The target is S-adenosylmethionine decarboxylase from Ktedonobacteria, an enzyme of polyamine synthesis.

Target sequence: MTTPPVGLHILSELYDCERVGKIDKQTLSEKVAQLVRENQLTQIGALYHEFEGGGITAVIPLAESHIALHTWPELAYVTLEVYVCNYTRDNSNAARNVHQAIAELFAPGRMQTHELTR

The site lies mostly on beta strands, where hydrophobic and polar side chains mingle. A 92-residue minibinder meets it chiefly through helices 1 and 4.

Starting binder: GNGGTGLGRLDAARAAAGLRALADELEDPDHREVFEAAAEAVLDPAKLERLFQLLPKMENLELEKKYFLYVMVYEVYPEAGIRVLQEIERQQ

The predicted pose of the binder on its target:
Amino acid sequence: MTTPPVGLHILSELYDCERVGKIDKQTLSEKVAQLVRENQLTQIGALYHEFEGGGITAVIPLAESHIALHTWPELAYVTLEVYVCNYTRDNSNAARNVHQAIAELFAPGRMQTHELTR
Amino acid sequence: GNGGTGLGRLDAARAAAGLRALADELEDPDHREVFEAAAEAVLDPAKLERLFQLLPKMENLELEKKYFLYVMVYEVYPEAGIRVLQEIERQQ
């Protein structure tokens, strides 16, 4: 393990997201796609699934990375993951920037973030 | 590697429902079998090994659908989710 980390996971729990239930699947999809473009990342697919009750799970593969998020409107709670692969370039700053921008969509009252390497 | 995330503590019924909903939309019976096995495994961890044996059957599935399977399993069993992710990476 003397090489740079192959991947970086940025994992967050977003609490007190009081408006998360007002963000529908289509609006979330459009906003996330815009933030990905603004942060110079390339989206290669997306799947947004809405459950009964209004929770959303989204997975967004990017070139050399991915974004995943889950919402629980009944708990005012969101989980967010941004993963980047660093095989060819250090994508860590782009990952942190897009992670922060997406988290801000949910206006969390409190956020816990964990970074994992591998 | 266990990183101590908050992502693996969530409702198995929601994960199973999402996996079954996607399975119903899949045209390839091999892909459907993988997603149905994942839905069973999130409800009953004794079935995780069968899921792992079936994962190669999704090799030609669209990447976003493979990632959906990964996150649903990860939410319930983080170590199992990591194994799914490792197989997705092998397939790419």

All structures and binding outcomes here are computed, not measured.

## Step 1: Met72 and Tyr74

Q: Binder Met72, in helix 4, rests on target Thr57, while binder Tyr74 has no lasting target contact. True or false: changing methionine 72 to glutamine and tyrosine 74 to histidine weakens predicted binding.

A: False; predicted binding tightens, and both changes are kept. Gln72 hydrogen-bonds to Thr57, while His74 still lacks a steady partner. Binder Val71 also reaches target Ala68, and binder Glu89 forms a salt bridge with target Arg118. An amide plausibly suits the threonine hydroxyl, but neither change is tested alone.

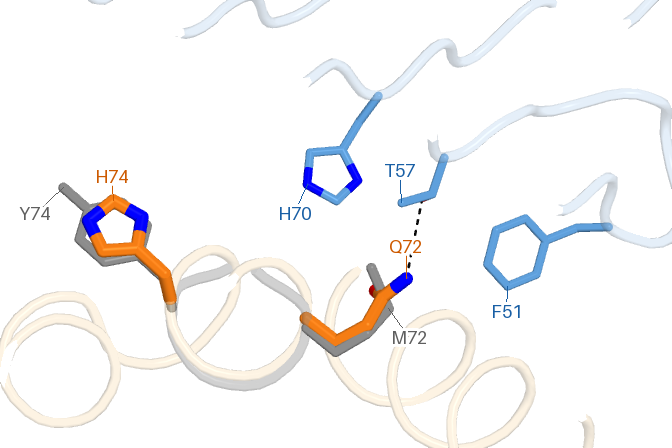
Methionine 72 to glutamine and tyrosine 74 to histidine, with old side chains gray, new ones orange, and target Phe51, Thr57 and His70 blue. Throughout, dashed lines are the polar contacts of just the one model drawn; the discussion ignores those that don't recur across predictions.

## Step 2: Leu22

Q: Binder Leu22, in helix 1, touches target Leu47. What consequence does changing leucine 22 to methionine have?

A: Essentially none for predicted binding, so leucine stays. Methionine touches the same Leu47, suggesting that either hydrophobic side chain serves.

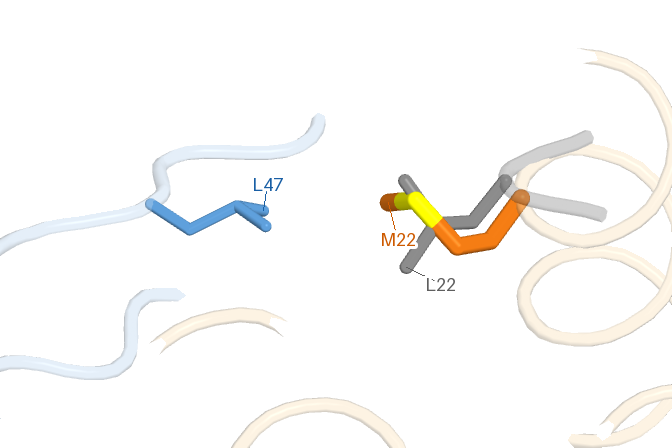
Leucine 22 to methionine, beside target Leu47.

## Step 3: Tyr67 and Phe68

Q: In helix 4, binder Tyr67 lies against target Val59, Pro61 and His66, and binder Phe68 against target Leu47, His49 and Thr57. What does changing tyrosine 67 to tryptophan and phenylalanine 68 to tyrosine do to affinity?

A: It lowers predicted affinity sharply, and both changes are dropped. Trp67 loses Pro61, although Tyr68 adds Val59 and binder Ile82 meets target Arg118. The larger ring or the added hydroxyl may fit poorly on this largely nonpolar patch.

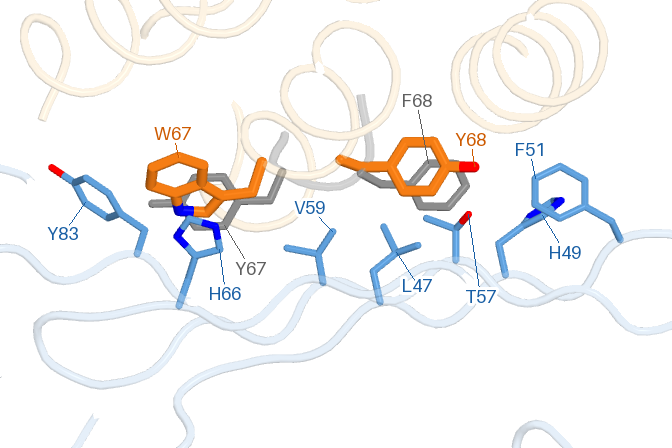
Tyrosine 67 to tryptophan and phenylalanine 68 to tyrosine, near target Leu47, His49, Thr57, Val59 and His66.

## Step 4: Gly18

Q: Binder Gly18, in helix 1, grazes target His49 and Phe51. Could changing glycine 18 to alanine boost binding?

A: No, predicted binding falls steeply, so glycine remains. Ala18 presses on Phe51, and binder Phe68 gains target Val59. These contacts do not explain the loss, though even a methyl group may crowd such a close approach.

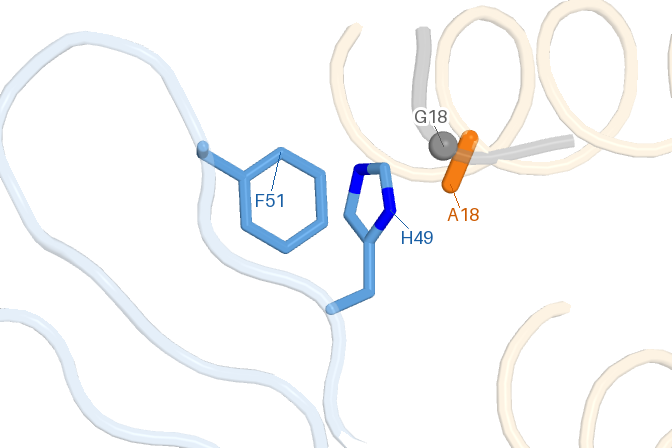
Glycine 18 to alanine, facing target His49 and Phe51.

## Step 5: Arg14 and Glu64

Q: Binder Arg14, in helix 1, leans on target Phe51 and Trp72 and hydrogen-bonds to the target backbone at Ile56 and Thr71. Binder Glu64, in helix 4, touches target Ala46, Leu47 and Pro61. Could changing arginine 14 to valine and glutamate 64 to aspartate cost the binder some grip?

A: Yes, the modelled grip loosens greatly, and neither change is kept. No reliable bound structure emerges. Valine cannot supply arginine's hydrogen bonds and aspartate has less reach than glutamate, so either could be responsible.

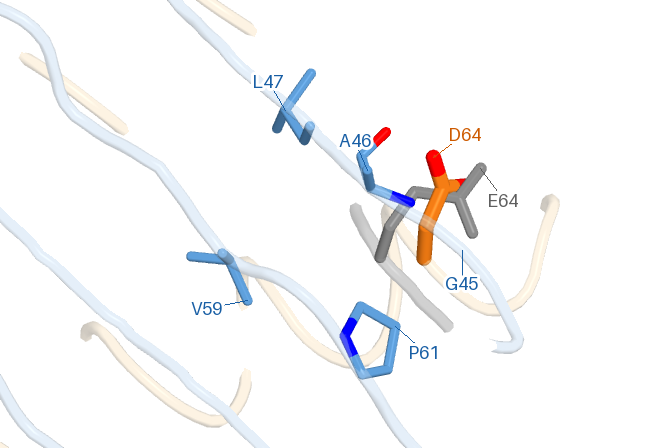
Glutamate 64 to aspartate, near target Ala46, Leu47 and Pro61.

## Step 6: Val71

Q: Binder Val71, in helix 4, sits against target Val59, Ala68 and His70. True or false: with valine 71 to alanine, the binder is predicted to hold less tightly than the best design so far.

A: False; it is predicted to hold more tightly, and the change carries forward. The Ala71 backbone hydrogen-bonds to His70, and binder Glu75 gains a hydrogen bond to target Thr79. A smaller side chain probably lets the helix settle closer to the strands.

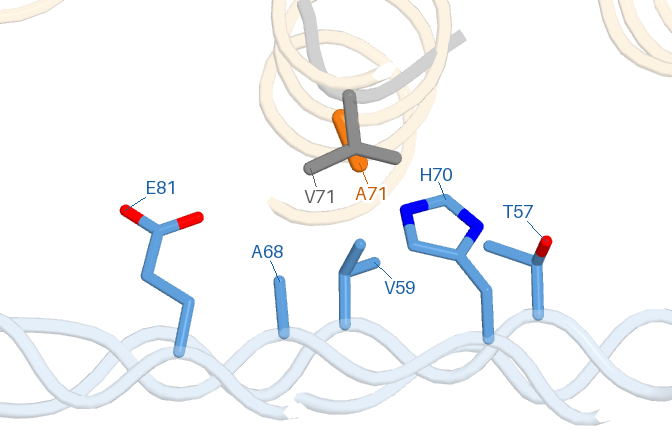
Valine 71 to alanine, among target Val59, Ala68 and His70.

## Step 7: Asn2

Q: Binder Asn2, in a loop, only brushes target Glu13 and Tyr77. What follows from changing asparagine 2 to tyrosine?

A: Computed binding stays about level, and the change is set aside. The ring lies on target Leu11, Glu13 and Thr79, but pinning down a flexible chain end may cost as much as those contacts return.

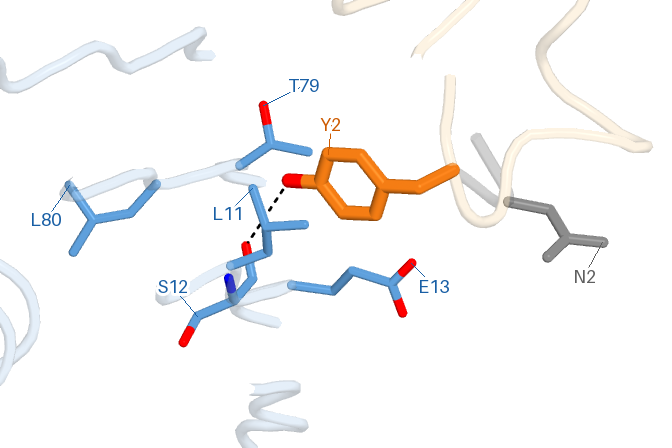
Asparagine 2 to tyrosine near target Leu11, Glu13 and Thr79, with the old binder laid onto the new pose.

## Step 8: Lys65 and Tyr67

Q: In helix 4, binder Lys65 hardly reaches target Leu47, while binder Tyr67 covers target Val59, Pro61 and His66. What does changing lysine 65 to isoleucine and tyrosine 67 to proline do to affinity?

A: Predicted affinity plunges, and the pair is discarded. The binder cannot be placed with confidence. Proline removes the aromatic ring and tends to break helices, making it the likelier cause, though the isoleucine may contribute.

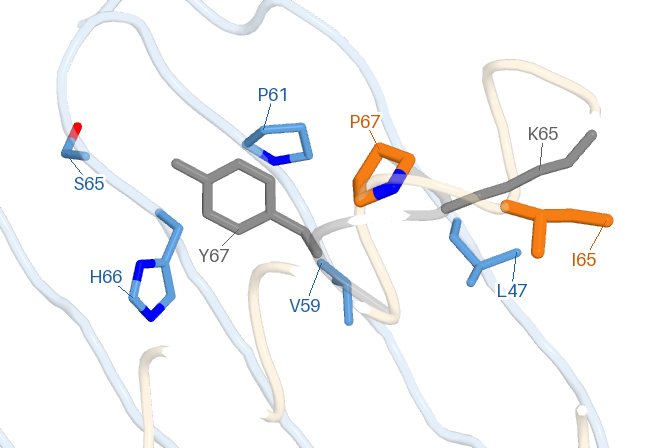
Lysine 65 to isoleucine and tyrosine 67 to proline, near target Leu47, Val59, Pro61 and His66.

## Step 9: Arg14 and Glu89

Q: Binder Arg14 now touches target Phe51 and Trp72 and bonds to the backbone of target Thr71. Binder Glu89, in helix 5, pairs with target Arg118. Could changing arginine 14 to leucine and glutamate 89 to serine strengthen binding?

A: No, binding is expected to be much weaker, so neither is adopted. The bound arrangement is uncertain. Leucine has no side-chain hydrogen-bond donor and serine cannot form a salt bridge, but their effects cannot be separated here.

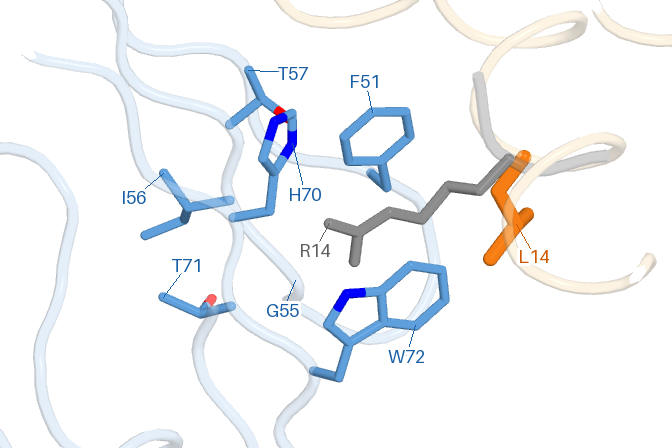
Arginine 14 to leucine near target Phe51, Thr71 and Trp72, with the variant laid onto the earlier design's pose.

## Step 10: Arg14

Q: Binder Arg14 has the same target partners, Phe51, Thr71 and Trp72. Could changing arginine 14 to glutamate, on its own, loosen the grip?

A: Yes, the predicted grip is far looser, and arginine stays. Glu14 keeps only Phe51. A carboxylate cannot donate a hydrogen bond to a backbone carbonyl, and its negative charge probably suits the aromatic faces less well than arginine's positive one.

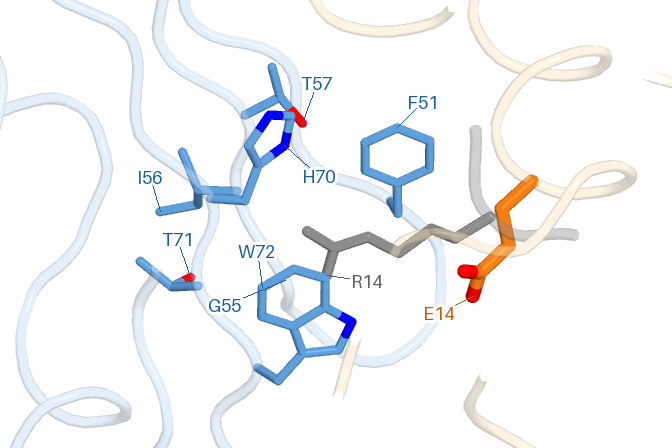
Arginine 14 to glutamate, beside target Phe51, Thr71 and Trp72.

## Step 11: Ala21

Q: Binder Ala21, in helix 1, skims target His49. True or false: changing alanine 21 to serine weakens predicted binding.

A: False; predicted binding is roughly equal, and alanine is retained. Serine meets His49 just as lightly, so its hydroxyl seems to find little to do.

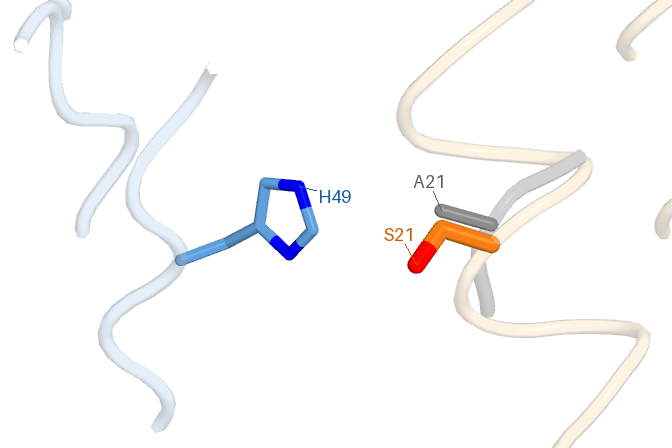
Alanine 21 to serine, next to target His49.

## Step 12: Arg14

Q: Binder Arg14 still spans target Phe51, Trp72 and the Thr71 backbone. What consequence does changing arginine 14 to isoleucine have?

A: Modelled binding becomes far weaker, and the change is rejected. No dependable pose is found. In line with the valine and leucine variants, this suggests that hydrophobic bulk cannot replace arginine's reach, charge and hydrogen bonding.

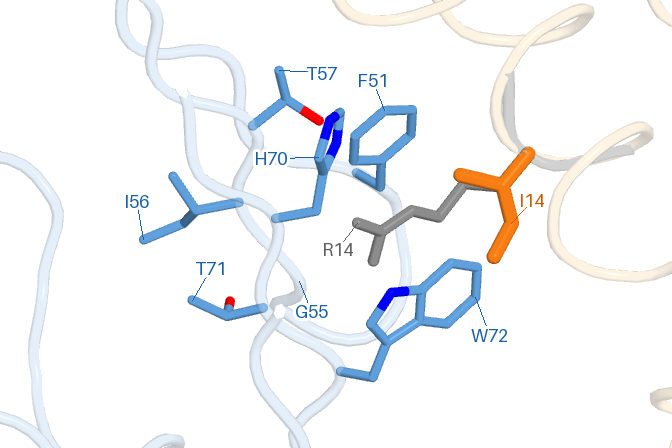
Arginine 14 to isoleucine near target Phe51, Thr71 and Trp72, with the variant laid onto the earlier design's pose.

## Step 13: Ala71

Q: Binder Ala71 hydrogen-bonds through its backbone to target His70. What does changing alanine 71 to leucine do to affinity?

A: It greatly lowers computed affinity, so alanine remains. Leucine touches target Val59 and Ala68 but loses the His70 bond. Binder Leu63 also loses its packing against target Ile44, as do binder Tyr70 and Leu85 against target His66. The bulk probably props the helix away, consistent with alanine outperforming valine.

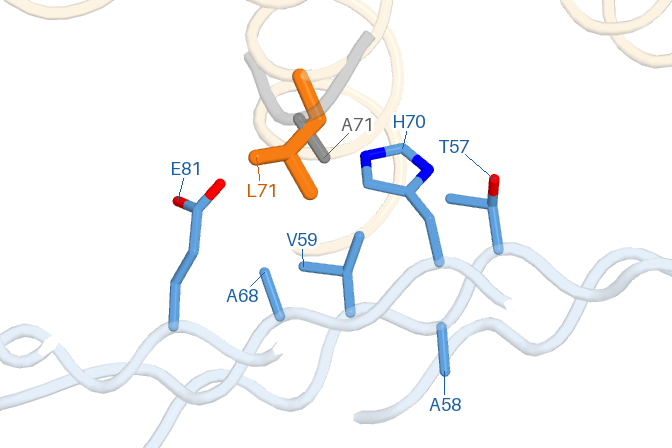
Alanine 71 to leucine, among target Val59, Ala68 and His70.

## Step 14: Thr5

Q: Binder Thr5, early in helix 1, makes glancing contact with target Glu13 and Tyr77. Could changing threonine 5 to serine boost binding?

A: No, binding is predicted to stay level, and threonine is kept. Ser5 has no persistent target contact, suggesting that the missing methyl group contributes little.

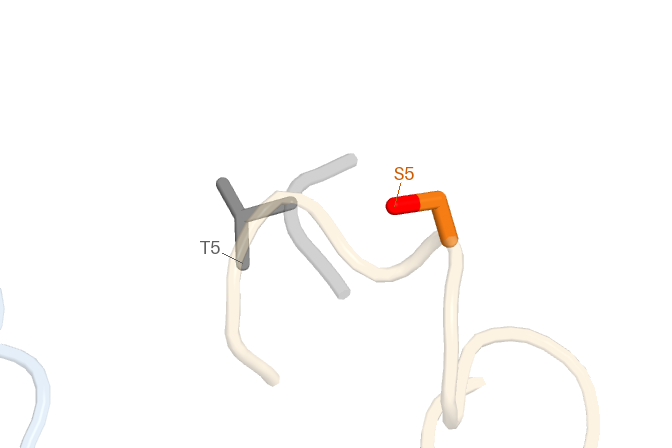
Threonine 5 to serine, with the old binder laid onto the new pose and no target residue close enough to draw.

## Step 15: Ala71

Q: Binder Ala71 still offers its backbone to target His70. Could changing alanine 71 to serine cost some grip?

A: No, the modelled grip is about as before, and alanine stays. Ser71 also hydrogen-bonds to His70, and binder Leu85 gains target Tyr83. Small size appears to matter more here than polarity.

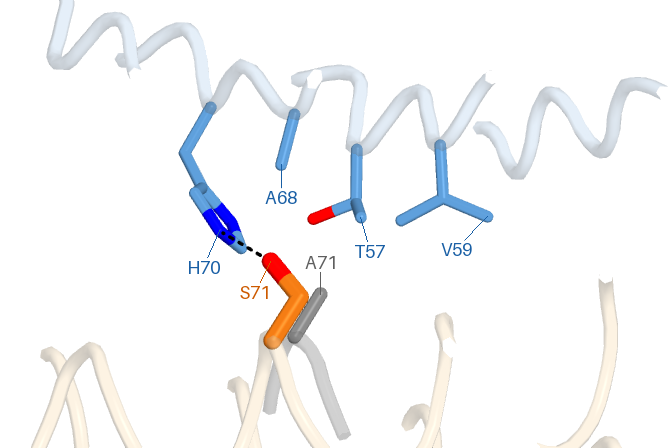
Alanine 71 to serine, near target Thr57, Val59, Ala68 and His70.

## Step 16: Asp11

Q: Binder Asp11, in helix 1, rests against target Trp72. True or false: changing aspartate 11 to lysine gives weaker predicted binding than the best design so far.

A: False; predicted binding is tighter, and the change is kept. Lys11 retains Trp72 and both lies against and hydrogen-bonds to target Tyr77, although binder Leu22 loses target Leu47. Lysine's longer chain likely spans the two rings while bringing its amino group within bonding distance.

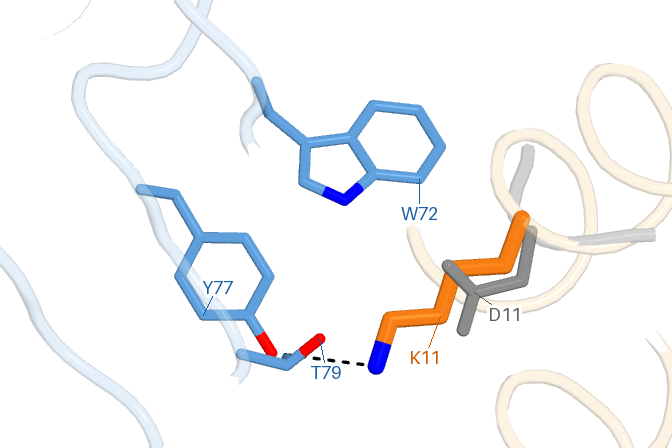
Aspartate 11 to lysine, beside target Trp72, Tyr77 and Thr79.

## What this target wants

The best design overall combines aspartate 11 to lysine, valine 71 to alanine, methionine 72 to glutamine and tyrosine 74 to histidine. It is predicted to bind far better than the start, with a confidently modelled interface.

Final binder: GNGGTGLGRLKAARAAAGLRALADELEDPDHREVFEAAAEAVLDPAKLERLFQLLPKMENLELEKKYFLYAQVHEVYPEAGIRVLQEIERQQ

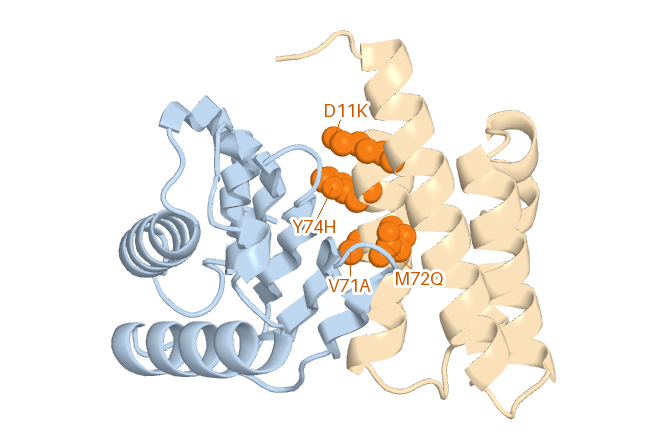
The final complex, with the target pale blue, the binder pale orange and side chains that differ from the start as orange spheres.

On binder helix 1, the predictions favor long, positively charged side chains beside the target's aromatic rings: Arg14 at target Phe51, Trp72 and the Thr71 backbone, and Lys11 at target Trp72 and Tyr77. They also prefer glycine to alanine at binder position 18.

On helix 4, they favor a small residue, alanine or serine, at position 71 opposite target His70. They support keeping binder Tyr67 and Phe68 over the patch around target Leu47, Val59 and Pro61, flanked by binder Leu63 and Glu64. Polar links complete the modelled interface, though none is tested alone: binder Tyr70 to target His66 and Glu81, binder Gln72 to target Thr57, binder Glu75 to target Thr79, and, from helix 5, binder Glu89 to target Arg118.

The changes tried at binder positions 2, 5, 21 and 22 make little predicted difference. The predictions argue against acidic or branched hydrophobic residues at 14 and bulk at 71, and, on the evidence of paired changes only, against proline or tryptophan at 67 and tyrosine at 68.